# A minibinder against a mycobacterial TfoX N-terminal domain

The binder covered a surface of β-strands and loops on a TfoX N-terminal domain-containing protein from an unclassified Mycobacterium. Aromatic side chains lay across this surface, along with several charged ones.

Target sequence, possibly one domain of the full protein: MRADGHFFASYDRRSNALVVKLPAARVDGLIEAGAAEPFAPSGRRFREWASIGSGREEAWPALLREALAFVAGRVVSGD

Starting binder, 75 residues: NNEGPLSPAERRQAVSDIRQMFAAFVRIARNAGMPESTVRRLHRARDEVLADFKRTGKSEAALDRAERRIDRIMV

Folding the sequences together gives this model.
Amino acid sequence: MRADGHFFASYDRRSNALVVKLPAARVDGLIEAGAAEPFAPSGRRFREWASIGSGREEAWPALLREALAFVAGRVVSGD
Amino acid sequence: NNEGPLSPAERRQAVSDIRQMFAAFVRIARNAGMPESTVRRLHRARDEVLADFKRTGKSEAALDRAERRIDRIMV
């Protein structure tokens, strides 16, 4: 998924999870709350990325909106 | 230790880690329908990071560089 040509989310059929781009502090909070998992494709965590399995898909619409707002905020600031 | 000289096995593992990292984001980019030019940028960044790692032998620096390159490309 993209907004104005910027990536903010993708569904990964292999892991059956939504992968979203969010601020690092927000990702940390979601992981702490058990609402997301770290995205760490080779064991190295990408701090602005979160993985949300299909067992929590009720949270997907809200997290998609947050990821969109995060990416859109970067575009406005001159990303 | 990632700051000193790496053994041959450690060097192979670092190369594998770098390749796996970029491969995951190539998959994400394709799933998101991003242009093929994005995939080519990921492949080019991978090759550049690996070339720099081959010269420096510093695996943490290479992984940090890979992360920064990926974040720049996946915007």
């Amino acid at each position: 998924m993209r907004a104005d040509g910027h990536f903010f989310a993708s569904y990964d059929r292999r892991s059956n999870a939504l992968v979203v781009k969010l601020p690092a502090a927000r990702v940390d909070g979601l992981i702490e709350a058990g609402a997301a998992e770290p995205f760490a494709p080779s064991g190295r965590r990408f701090r602005e990325w979160a993985s949300i399995g299909s067992g929590r898909e009720e949270a997907w619409p809200a997290l998609l909106r947050e990821a969109l707002a995060f990416v859109a905020g970067r575009v406005v600031s001159g990303d | 230790n990632n700051e000193g000289p790496l053994s041959p096995a450690e060097r192979r593992q670092a190369v594998s880690d770098i390749r796996q990292m970029f491969a995951a984001f190539v998959r994400i980019a394709r799933n998101a329908g991003m242009p093929e030019s994005t995939v080519r940028r990921l492949h080019r960044a991978r090759d550049e990071v690996l070339a720099d790692f081959k010269r420096t032998g510093k695996s943490e620096a290479a992984l940090d560089r890979a992360e920064r390159r990926i974040d720049r490309i996946m915007v």

Every structure, gain and loss described here was a computational estimate, not a measurement. Each round made one substitution in the baseline, the best design up to that point, and only improvements were carried forward.

## The C-terminal loop and helix 3

Round 1 made V75P at the binder's C-terminus, where valine had only grazed target G5, H6, F7 and K21. With V75P introduced, predicted affinity rose sharply, and the variant became the baseline. Proline rested against target H6 and formed a backbone hydrogen bond to K21. Its ring restricts the backbone, which may have held the tail in a useful position.

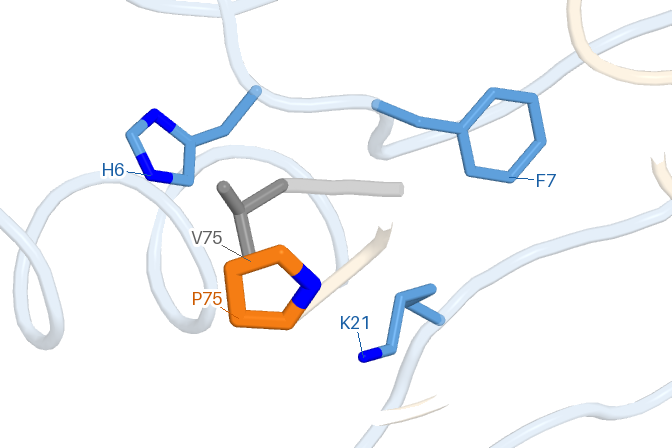
V75P beside target H6, F7 and K21, with the old side chain gray, the new one orange and target residues blue. Throughout, dashed lines are the polar contacts of just the one model drawn; only those that persist from model to model count as bonds in the text.

Round 2 tried E67A in helix 3, where glutamate formed a salt bridge with target R44 and lay against F46. Were the binder to take on E67A, the expected result would be a large loss of binding. No reliable pose emerged. Alanine probably lacked both the charge and the reach for those partners.

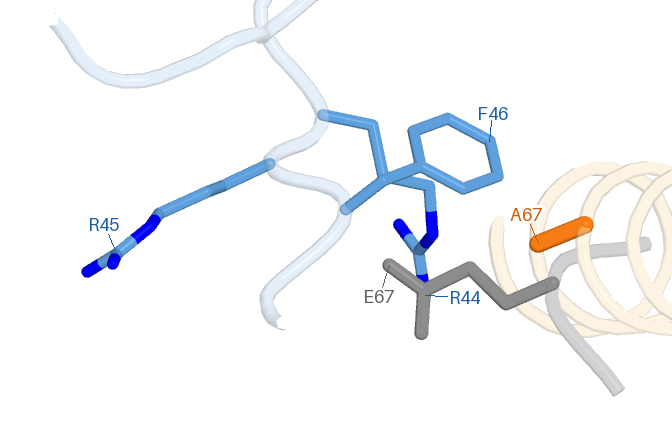
E67A near target R44, R45 and F46.

## Helix 1 and the aromatic surface

Round 3 placed A24L in helix 1, at an alanine touching target P41. The substitution made predicted binding much weaker. The complex could not be modelled with confidence, but the space against P41 was plausibly too tight for leucine.

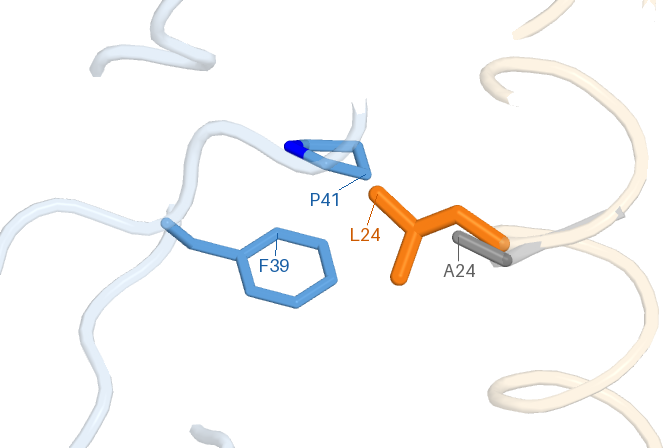
A24L laid onto the earlier design's pose, with target F39 and P41.

Round 4 made R27M in helix 1. The arginine formed a salt bridge with target D12 while lying against the like-charged R14. The binder with R27M was a weaker predicted hit than the baseline. Methionine kept the R14 contact but lost the bridge, suggesting that attraction to D12 outweighed any repulsion from R14.

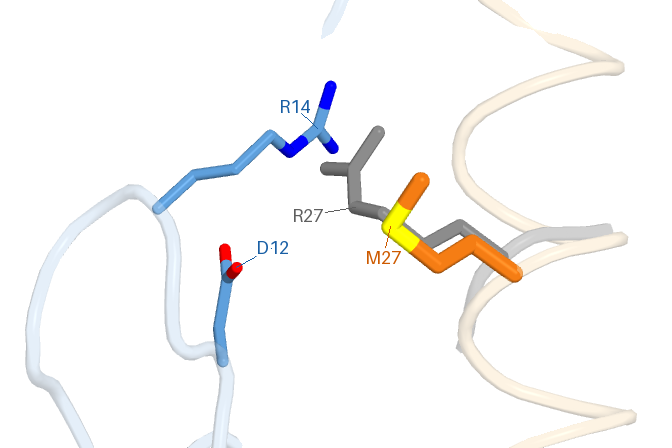
R27M with target D12 and R14.

Round 5 tested M21F, replacing a helix 1 methionine that leaned on target R44 and F46. With M21F introduced, computed affinity fell steeply. The binder's placement became uncertain, perhaps because a rigid ring could not follow the contour that flexible methionine had.

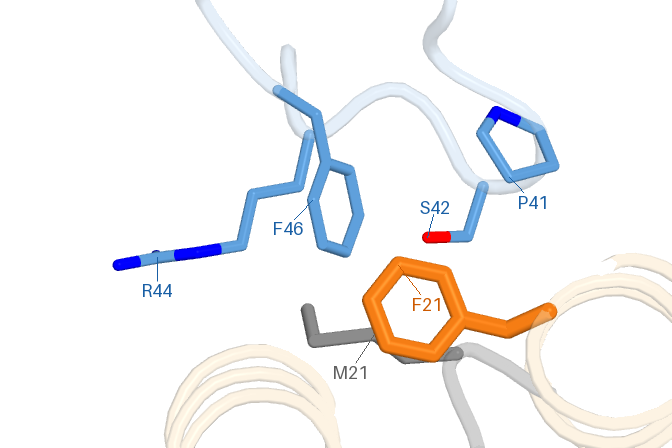
M21F among target P41, S42, R44 and F46.

Round 6 made M74E in the C-terminal loop, where methionine contacted target F7 and W49 and formed a backbone hydrogen bond to K21. Were the binder to adopt it, a severe loss of binding would be expected. No dependable arrangement was found. Burying a carboxylate against aromatic rings was likely costly.

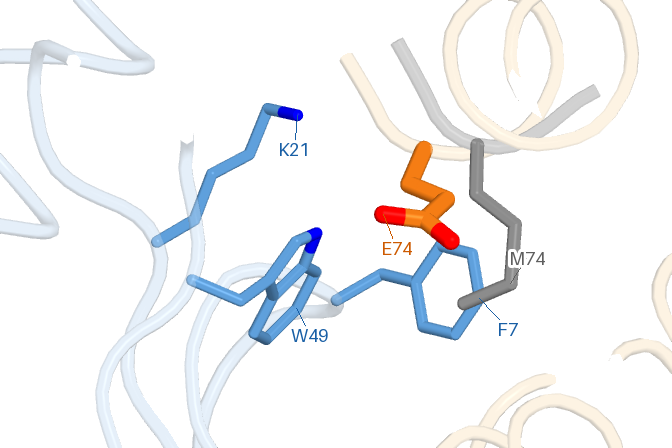
M74E beside target F7, K21 and W49.

Round 7 tried F25Y, adding a hydroxyl to the helix 1 ring that sat against target F39, F46 and W49. F25Y made modelled binding far weaker and left the pose unresolved. The hydroxyl may have found neither room nor a hydrogen-bonding partner in this aromatic cluster.

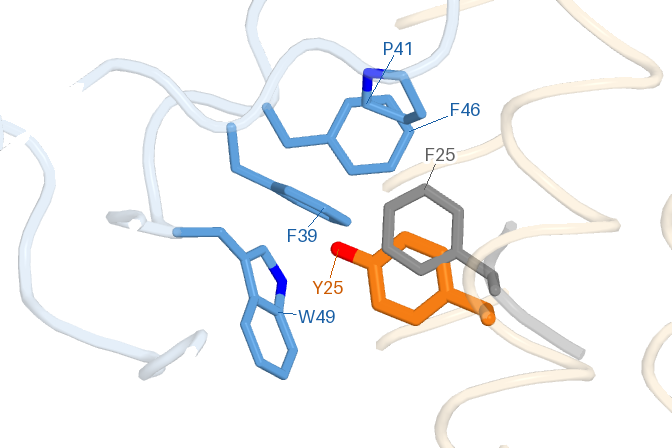
F25Y among target F39, P41, F46 and W49.

Round 8 made N31R in helix 1, where asparagine lightly brushed target S10, Y11 and D12. This binder was a much weaker predicted hit than the baseline. There was no trustworthy structure to explain why. Arginine's bulk possibly outweighed any attraction to the nearby aspartate.

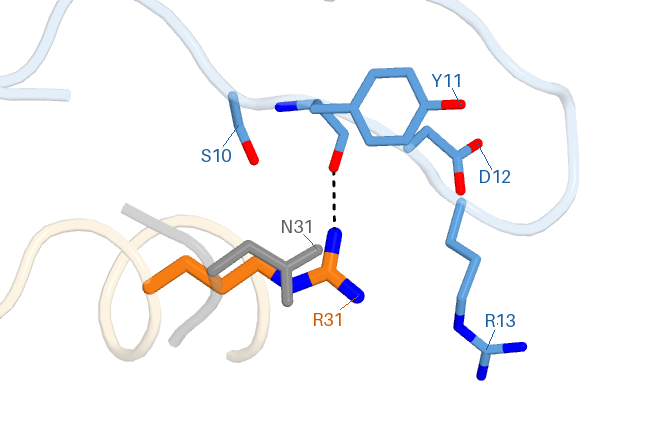
N31R near target S10, Y11, D12 and R13.

## Around target R44 and the hydrophobic contacts

Round 9 introduced L63D in helix 3, at a leucine lying along target R44. With L63D in place, predicted affinity fell. Aspartate still touched R44 but formed no salt bridge, and binder E60 lost its own bridge to that arginine. Another negative charge may have disturbed an already acidic patch of the binder.

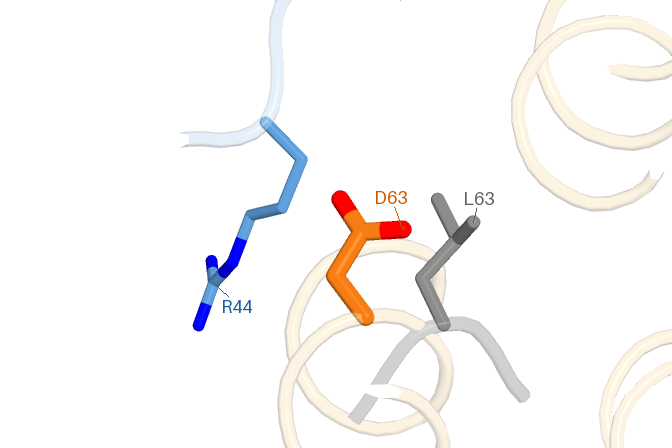
L63D beside target R44.

Round 10 made F25A, removing the ring that met target F39, F46 and W49. Were the binder to carry F25A, the predicted result would be a loss of binding. Alanine only skimmed W49, and binder P75 lost its hydrogen bond to target K21. Binder Q20, A24 and I28 gained contacts with target S42, F39 and D12, respectively, which may have partly offset the missing ring.

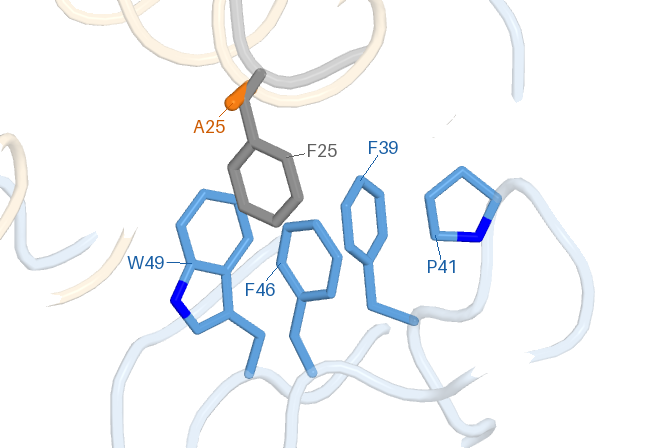
F25A with target F39, P41, F46 and W49.

Round 11 tested M34N in the loop after helix 1, where methionine rested on target R2 and F7. M34N made computed binding much weaker. Asparagine kept only the F7 contact, and the salt bridge from binder R27 to target D12 disappeared. A shorter, polar side chain probably covered this patch poorly.

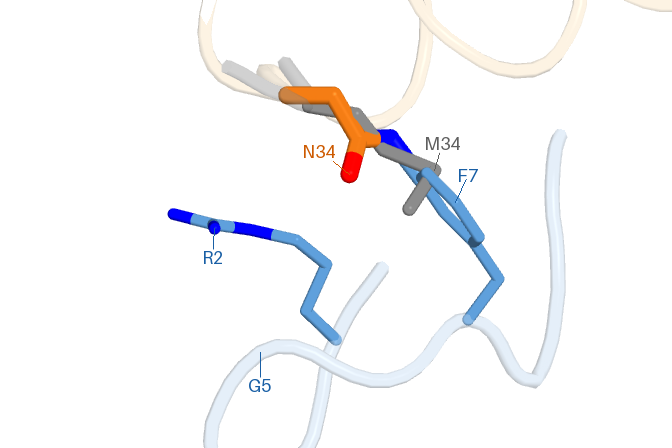
M34N near target R2, G5 and F7.

Round 12 tried A24I at the alanine facing target P41. The resulting binder was predicted to be a far weaker hit than the baseline, and it could not be placed reliably. Together with A24L, this suggested that the position had little room for added bulk, even when hydrophobic.

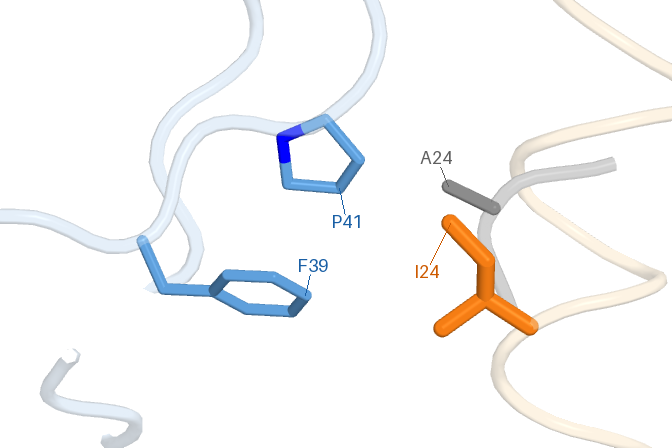
A24I beside target F39 and P41.

Round 13 made E67D, shortening the acid that paired with target R44 and touched F46. With E67D introduced, modelled affinity dropped sharply, and no convincing complex emerged. Since both aspartate and alanine fared badly, charge alone seemed insufficient, and glutamate's length probably mattered.

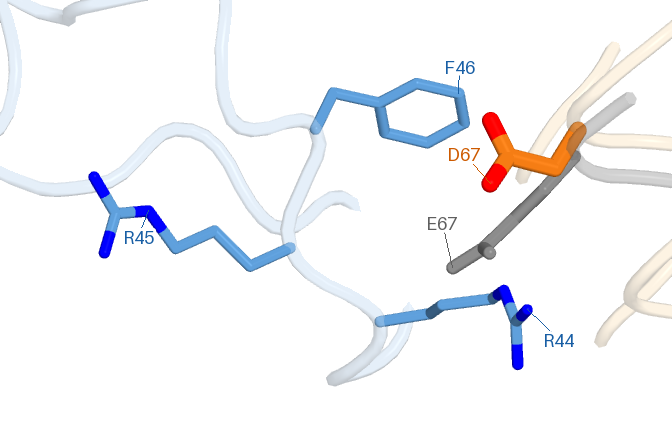
E67D with target R44, R45 and F46.

Round 14 tested F25M, putting a flexible chain where the ring contacted target F39, F46 and W49. Were the binder to take it on, a large loss of binding would be expected. The pose was uncertain. The cluster appeared to prefer phenylalanine's shape, although the contacts did not establish why alanine had cost less than methionine or tyrosine.

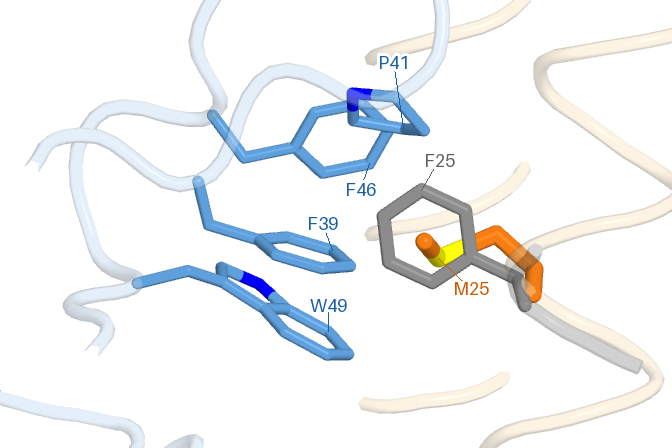
F25M among target F39, P41, F46 and W49.

## The target's N-terminal strand and the helical faces

Round 15 made A32G at the end of helix 1, where alanine touched target F7 and formed a backbone hydrogen bond to R2. A32G made predicted binding stronger and joined V75P in the baseline. Glycine instead formed a backbone-to-backbone hydrogen bond with target M1, while binder I28 gained contact with target V19 and binder E67 settled against target R44. Glycine's conformational freedom may have let the helix end meet the strand more comfortably.

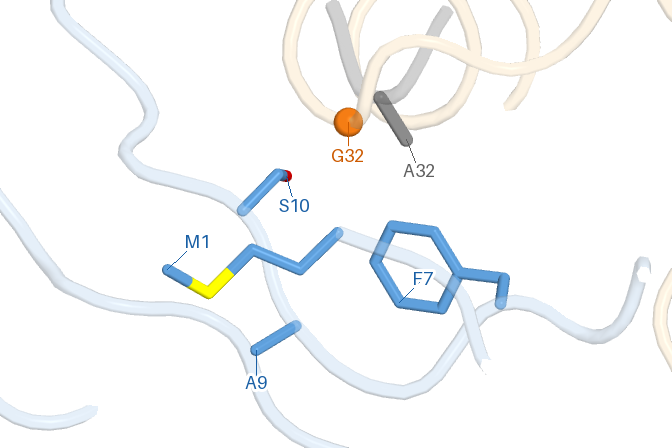
A32G near target M1, F7, A9 and S10.

Round 16 repeated F25M on this baseline, where the ring touched target P41 as well as F39, F46 and W49. The binder with F25M was a weaker computed hit. Methionine reached the aromatic residues but not P41, and binder E67 lost contact with target F46. The penalty was milder than in round 14, but the flat ring still seemed the better fit.

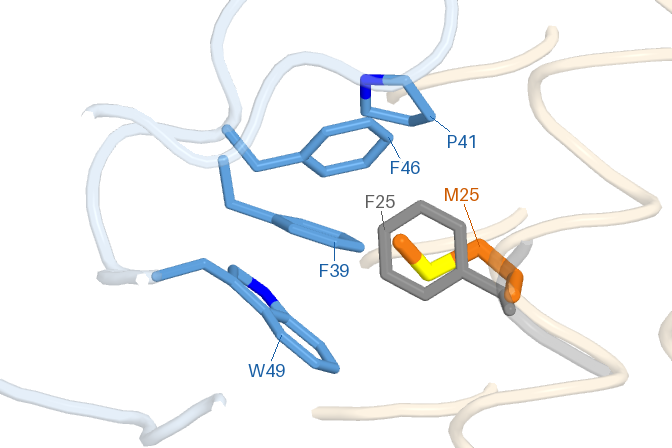
F25M with target F39, P41, F46 and W49.

Round 17 tried E60I in helix 3, replacing a glutamate that formed a salt bridge with target R44. With E60I introduced, predicted affinity fell heavily. Isoleucine hardly reached R44, binder E67 no longer lay snugly against that arginine, and binder F25 lost contact with target P41. The bridge may have helped position this whole target loop.

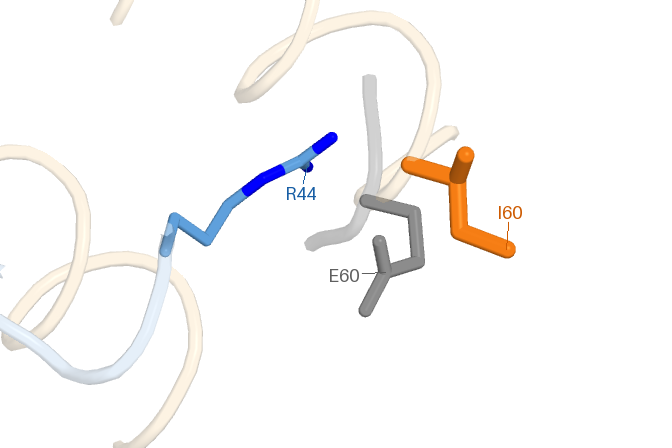
E60I beside target R44.

Round 18 made I28V in helix 1. Isoleucine contacted target F7, D12, V19, F39 and W49, with a backbone hydrogen bond to S10. Were the binder to take on I28V, the expected result would be improved binding, so it entered the baseline. Valine kept only the aromatic contacts, and binder M21 gained contact with target S42. The contacts did not clearly explain the gain, though a smaller side chain may have let the helix seat better.

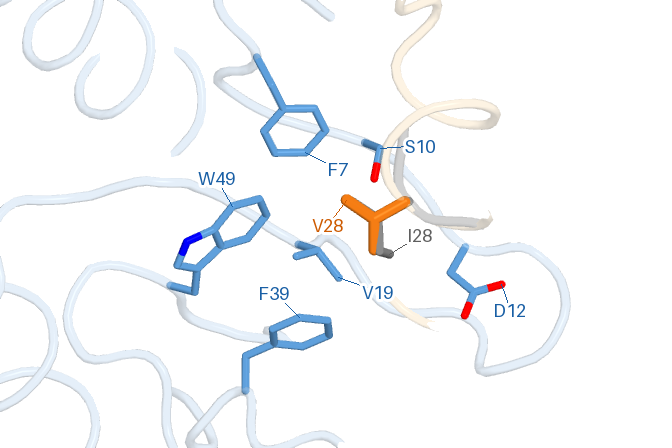
I28V among target F7, S10, D12, V19, F39 and W49.

Round 19 tested R27P at the arginine that paired with target D12 and lay near R14. R27P made modelled binding far weaker and gave no credible pose. Like methionine, proline could not form the salt bridge, and it probably also distorted helix 1, having no backbone amide hydrogen to donate.

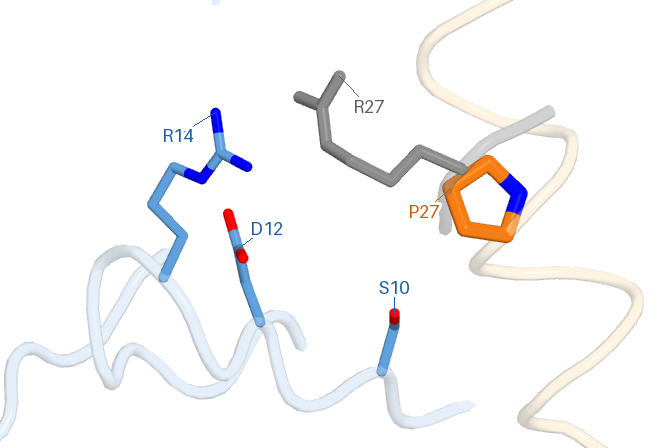
R27P near target S10, D12 and R14.

## The interface as a whole

The best design carried V75P, A32G and I28V. It was predicted to bind far better than the starting design, and its interface was modelled with confidence.

Final binder: NNEGPLSPAERRQAVSDIRQMFAAFVRVARNGGMPESTVRRLHRARDEVLADFKRTGKSEAALDRAERRIDRIMP

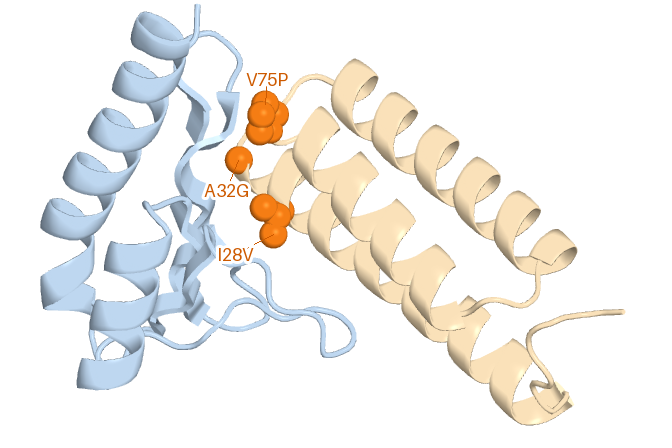
The final complex, with the target pale blue, the binder pale orange and side chains that differ from the start as orange spheres.

The predictions favored a closely fitted hydrophobic face on helix 1. Binder F25 sat in the cluster of target F39, F46 and W49, flanked by a flexible methionine at 21, a small alanine at 24 and valine rather than isoleucine at 28. Binder M34 and M74 covered target F7. Around this core, the predictions favored binder R27 opposite target D12, and glutamates at 60 and 67 opposite target R44. Binder D64 also paired with that arginine but was never varied. Glycine suited the end of helix 1, and proline the C-terminus.

The predictions argued against extra bulk at binder positions 21, 24 and 31, polar replacements at 34 and 74, and every tested substitute for F25. They also disfavored removing the salt bridges, shortening E67, adding an acid at 63 or placing proline within helix 1.